# Sixteen-residue patches and single swaps: a minibinder for a STAS/SEC14 domain(Please discard the title above, which is wrong. The document starts here.)

# Changing a minibinder against a STAS/SEC14 domain, one variant at a time

The target is a STAS/SEC14 domain-containing protein from the Terrabacteria group.

Target sequence: MTTVQFKTDNSVELELLQKINQALPEELQQQYNDLSAKMRSQTITPEEHQDLLTLIDIVEQADGDRLQHLIQLSQLRNISLAELMKQLQIHPQLVYV

Starting binder sequence: RKEKKEYFERLIEEMAKDSPELKEAVEAIREMLESIDDDDDEDDEIIFFIIIKLLYQLIYLAQ

Every structure and every effect on binding described here is computed, resting on how a structure prediction model judged the interface, and none of it has been measured.

1. The starting design is the first current lead. Its L55, on helix 3, packs against the target's L67. What does the mutation L55N do?

Prediction: L55N is predicted to impair binding severely, and the lead stays as it was. The model no longer places the binder with confidence, so there are no new contacts to read. A likely reason is that polar asparagine is a poor partner for the greasy side chain of L67.

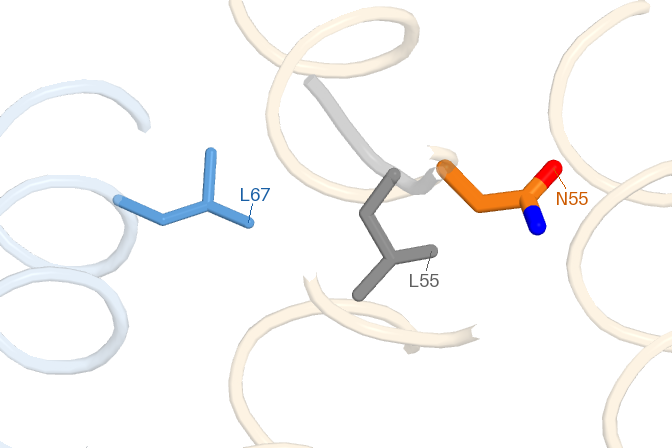
Close-up of L55N laid onto the earlier design's pose, with the old side chain in gray, the new one in orange and the target's L67 in blue. The close-ups each come from a single predicted structure, whose polar contacts are dashed; a bond that most other predictions lack is treated as absent in the text.

2. What if three positions change together: K4R and D18V on helix 1, and L58V on helix 3?

Prediction: This variant ranks higher and becomes the current lead. R4 keeps K4's salt bridges with the target's D57 and E60 and also packs on E60. D18 hydrogen-bonded to S74 and packed on I71; V18 gives up that bond and packs on I71, Q75 and L81. Position 58 has no steady target contact before or after. Valine probably suits the nonpolar I71 and L81 better than a charged side chain does, though the three mutations were not tested apart.

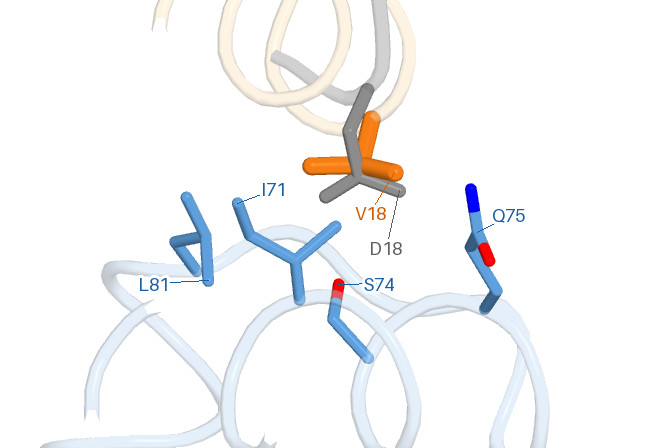
Close-up of D18V with the target's I71, S74, Q75 and L81.

3. How does the lead respond to L11F on helix 1 with E45F and F49H on helix 3?

Prediction: Predicted binding is greatly reduced, so the lead is unchanged. Before the change, L11 packs on the target's Q68, E45 only grazes L53, I56 and E60, and F49 lies against Y32, I56, V59, E60 and V95. The variant gets no reliable placement. Swapping F49 for the more polar histidine may cost packing in that largely nonpolar pocket, but the trio can't be untangled.

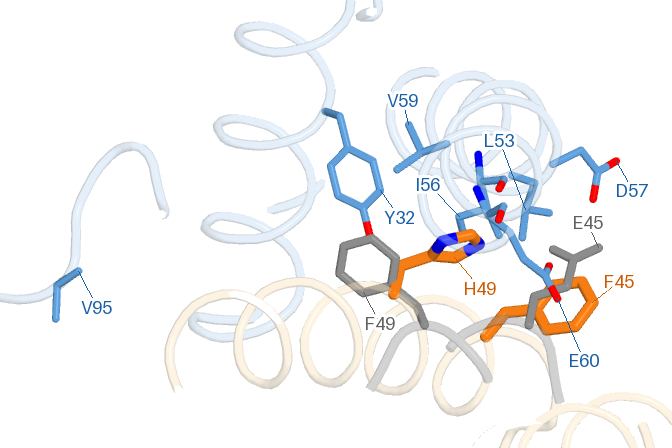
Close-up of F49H and E45F with the target's Y32, L53, I56, D57, V59, E60 and V95.

4. E45, on helix 3, has only slight contact with the target. Does E45R alone change anything?

Prediction: Predicted binding is essentially unchanged, and the mutation is not carried forward. R45 packs on the target's L53 and forms a salt bridge with D57, while the binder's F48 loses its packing on E60. Opposite charges explain the new bridge; the lost packing may offset it.

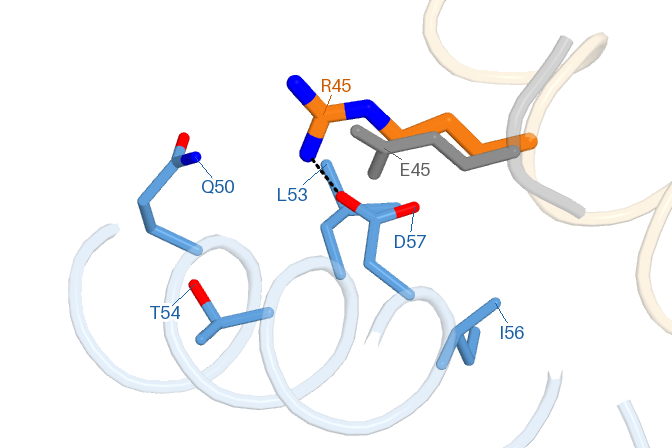
Close-up of E45R with the target's Q50, L53, T54, I56 and D57.

5. What happens when helix 3 takes Y56L, I59T and Y60F at once?

Prediction: The variant is expected to be a far weaker binder, and the lead stands. In the lead, Y56 hydrogen-bonds to the backbone of the target's D63 and L67 and packs on D63, L67 and P92. I59 packs on L81, A82 and M85, and Y60 on P92. None of this can be traced in the variant, whose pose is uncertain. Leucine cannot make Y56's side-chain hydrogen bonds, which may contribute, but the blame can't be divided among the three.

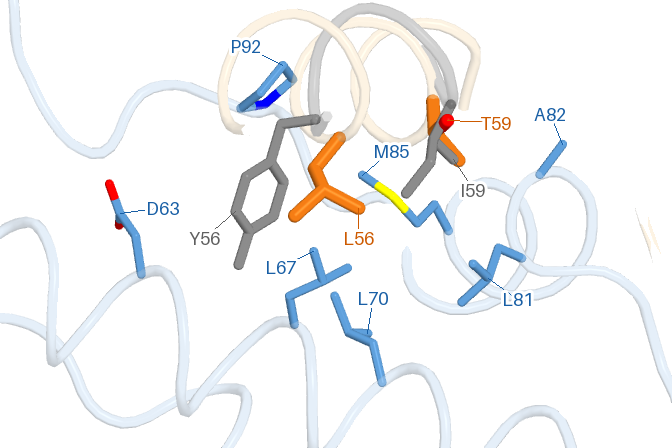
Close-up of Y56L and I59T laid onto the earlier design's pose, with the target's D63, L67, L70, L81, A82, M85 and P92.

6. Can the lead take S19E, in a loop, together with L55K on helix 3?

Prediction: It ranks far lower, and the lead is kept. S19 had hydrogen-bonded to the backbone of the target's L81, and L55 had packed on L67; the model finds no dependable arrangement for the pair of replacements. A charged lysine facing L67 is a plausible problem, in keeping with the result for L55N, though S19E may share in the loss.

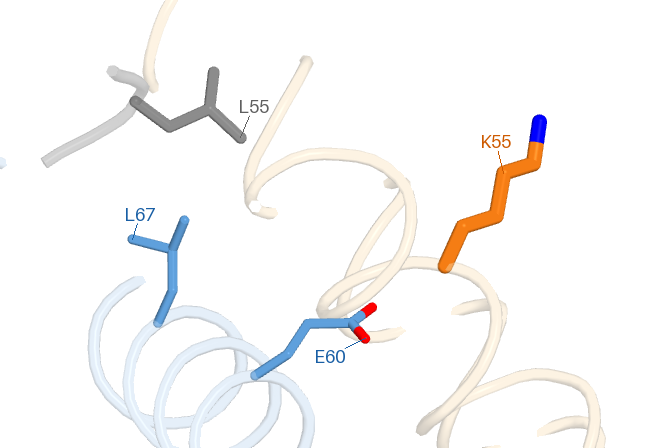
Close-up of L55K laid onto the earlier design's pose, with the target's E60 and L67.

7. What do E42M, I52D and A62Q, all on helix 3, do together?

Prediction: A large predicted loss, so nothing is carried forward. I52 is the substantial contact here, packing on the target's D63, G64 and L67, whereas E42 just brushes L53 and A62 just brushes A82. The variant has no trustworthy pose. I52D would put a negative charge beside the target's own D63, a likely source of repulsion, but it was not tested alone.

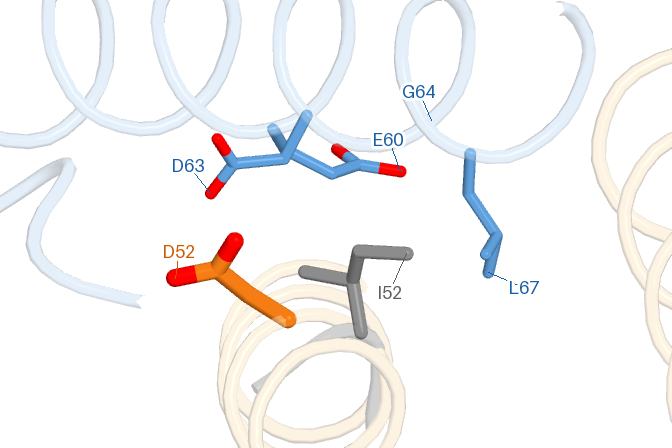
Close-up of I52D laid onto the earlier design's pose, with the target's E60, D63, G64 and L67.

8. What follows from F49V, K53L and A62R, again all on helix 3?

Prediction: Predicted binding is sharply impaired, and the lead remains. F49 had packed on the target's Y32, I56, V59, E60 and V95, K53 had bridged to D63, and A62 had slight contact with A82. No firm pose replaces them. Valine is smaller than phenylalanine and leucine has no charge to offer D63, so either change could matter; the trial doesn't say which.

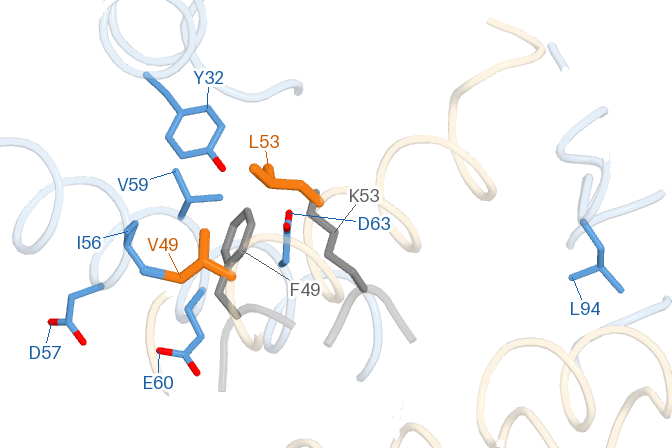
Close-up of F49V and K53L with the target's Y32, I56, D57, V59, E60 and D63, and L94.

9. Does the lead notice R4M and E14D on helix 1 plus E42I on helix 3?

Prediction: Hardly: predicted binding is about the same, and the lead is retained. M4 loses both of R4's salt bridges, with the target's D57 and E60, and keeps only a faint touch on E60. D14 still packs on I71, as E14 did, and I42 has no steady contact. Meanwhile Y7 gains packing on Q68, L11 on L67 and D43 on L53. These gains may compensate for the lost charge pairing.

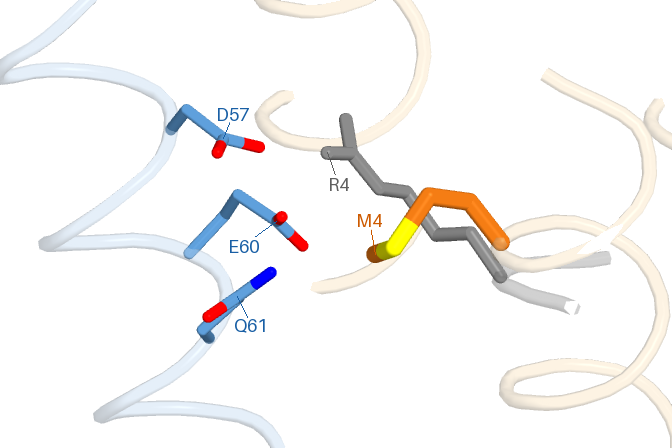
Close-up of R4M with the target's D57, E60 and Q61.

10. What about R4I on helix 1 with I52H and Y60N on helix 3?

Prediction: This variant ranks far lower, leaving the lead in place. R4's salt bridges with D57 and E60, I52's packing on D63, G64 and L67, and Y60's packing on P92 all give way to an unresolved pose. Histidine and asparagine are more polar than the residues they replace, which may weaken the packing, but the three effects can't be separated.

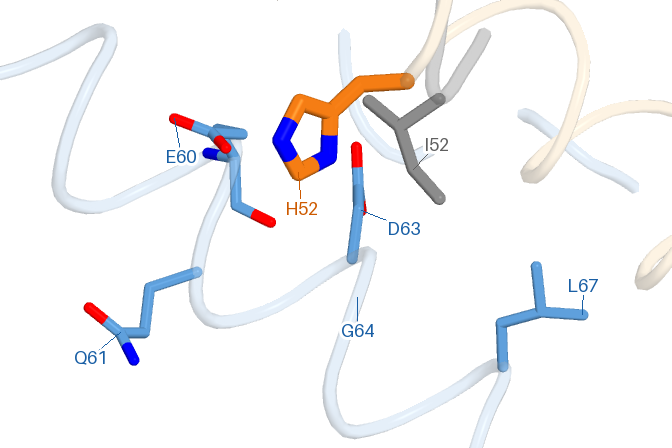
Close-up of I52H laid onto the earlier design's pose, with the target's E60, Q61, D63, G64 and L67.

11. F8, on helix 1, packs on the target's E60. Is a larger aromatic, F8W, any different?

Prediction: F8W is predicted to impair binding, so F8 stays. W8 does make more contacts of its own, with a hydrogen bond to E60 and packing on E60, D63 and G64. Y60 also gains a hydrogen bond to H91. But R4 loses its salt bridge with D57, and I52 its packing on D63 and G64. The bulkier tryptophan probably disturbs its neighbors.

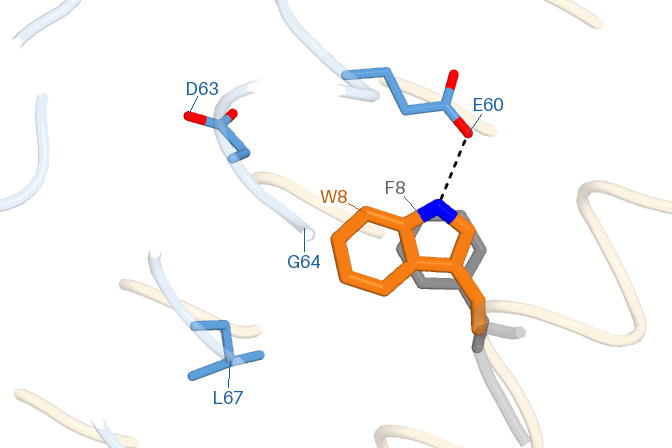
Close-up of F8W with the target's E60, D63, G64 and L67.

12. E14, on helix 1, packs on the target's I71. Does its charge matter, or will E14Q do as well?

Prediction: Predicted binding is unchanged, and the lead keeps E14. Q14 packs on I71 just as E14 did. The two side chains are similar in size, so the negative charge seems to add little here.

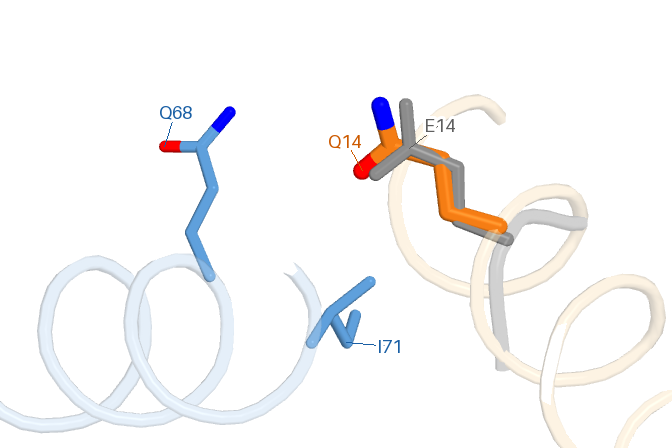
Close-up of E14Q with the target's Q68 and I71.

13. E45R returns, now with D41S in a loop and V58I on helix 3. Does the company change the result?

Prediction: This time the variant ranks higher, and all three mutations enter the current lead. R45 hydrogen-bonds to the backbone of the target's L53 and packs on L53 and D57. Positions 41 and 58 have no steady target contact before or after. Since E45R alone made no difference, the gain seems to depend on the added mutations, but the contacts don't show how.

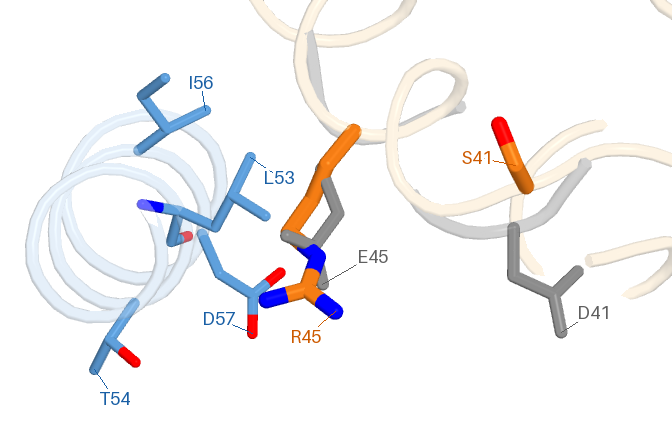
Close-up of E45R and D41S with the target's L53, T54, I56 and D57.

14. Y7, on helix 1, hydrogen-bonds to D65 and to the backbone of G64 and D65, and packs on G64 and Q68. What does Y7R do?

Prediction: Y7R is predicted to improve binding and becomes part of the lead. R7 forms salt bridges with the target's E60 and D65, hydrogen-bonds to Q61 and still packs on G64. Elsewhere, R45 gains a salt bridge with D57, while F48 loses packing on E60. As the only mutation, Y7R accounts for the gain, probably because its positive charge suits this acidic stretch.

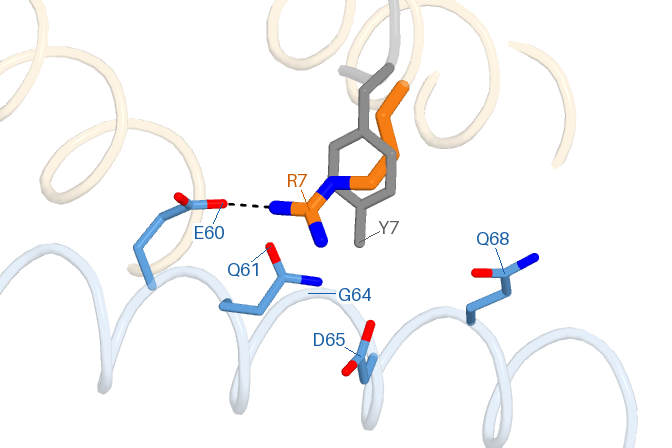
Close-up of Y7R with the target's E60, Q61, G64, D65 and Q68.

15. How does the lead fare with F8P and M15L on helix 1 and Q57E on helix 3?

Prediction: It is expected to be a weaker binder, and the lead holds. P8 loses F8's packing on E60, L15 keeps I71 but loses L81, and E57 packs on P92 instead of L94. R4 and R7 both lose their salt bridges with E60. Proline tends to disrupt helices, which could explain some of this, though the three mutations came together.

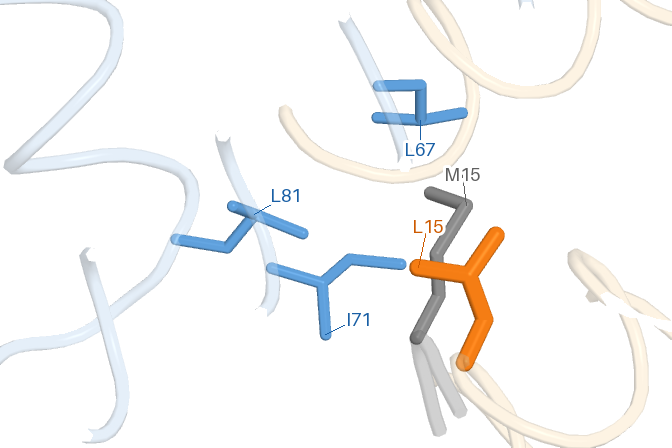
Close-up of M15L with the target's L67, I71 and L81.

16. What do E31K, on helix 2, and E42P, at the start of helix 3, do together?

Prediction: The variant ranks higher and becomes the current lead. P42 keeps E42's packing on the target's L53 but loses its hydrogen bond to H49. Position 31 has no steady target contact with either residue, and E14 gains a hydrogen bond to Q75. These contacts do not clearly explain the gain, and neither mutation can be credited alone.

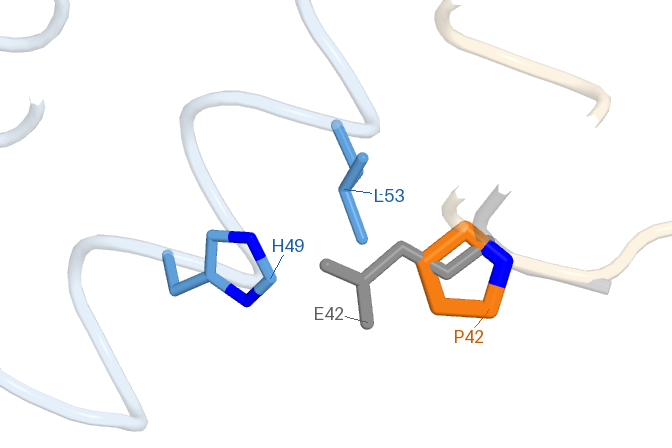
Close-up of E42P with the target's H49 and L53.

That variant is the overall best, and it is predicted to bind far better than the starting design. It carries K4R, Y7R, D18V, E31K, D41S, E42P, E45R and L58I.

Final binder sequence: RKERKERFERLIEEMAKVSPELKEAVEAIRKMLESIDDDDSPDDRIIFFIIIKLLYQIIYLAQ

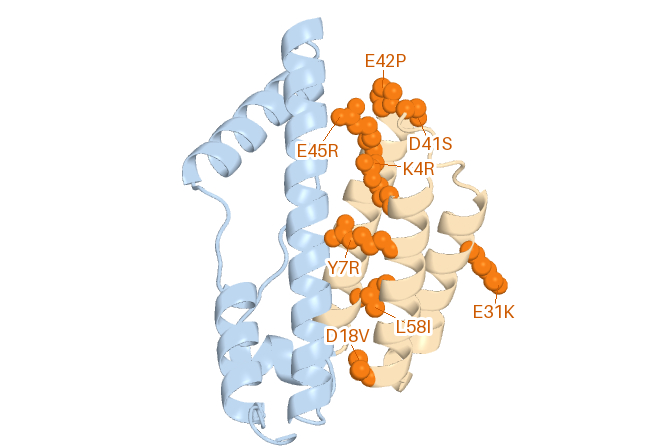
The whole final complex, with the target in pale blue, the binder in pale orange and the side chains that differ from the start as orange spheres.

What does this target want from a binder? The predictions favor a nonpolar face on helix 3 and positive charge where the target is acidic. Position 55 gives the clearest warning: it needs a nonpolar side chain against L67, since asparagine alone is predicted to be very costly. Keeping F49, I52, Y56, I59 and Y60 looks prudent, because every variant that changed them ranked far lower, though always with other mutations alongside.

On helix 1, arginine at position 7 is the best-supported choice, facing E60 and D65. Arginine at 4 and lysine at 53 also pair with acidic residues, but their value is less certain: a variant lacking the charge at 4 held its rank. R45 helps only in company. A nonpolar residue at 18 suits I71 and L81, again on grouped evidence, while position 14 tolerates glutamine. Position 8 favors phenylalanine over the bulkier tryptophan.

The things to avoid are polar or charged replacements in the helix 3 packing face, and extra bulk at position 8 that costs neighboring contacts.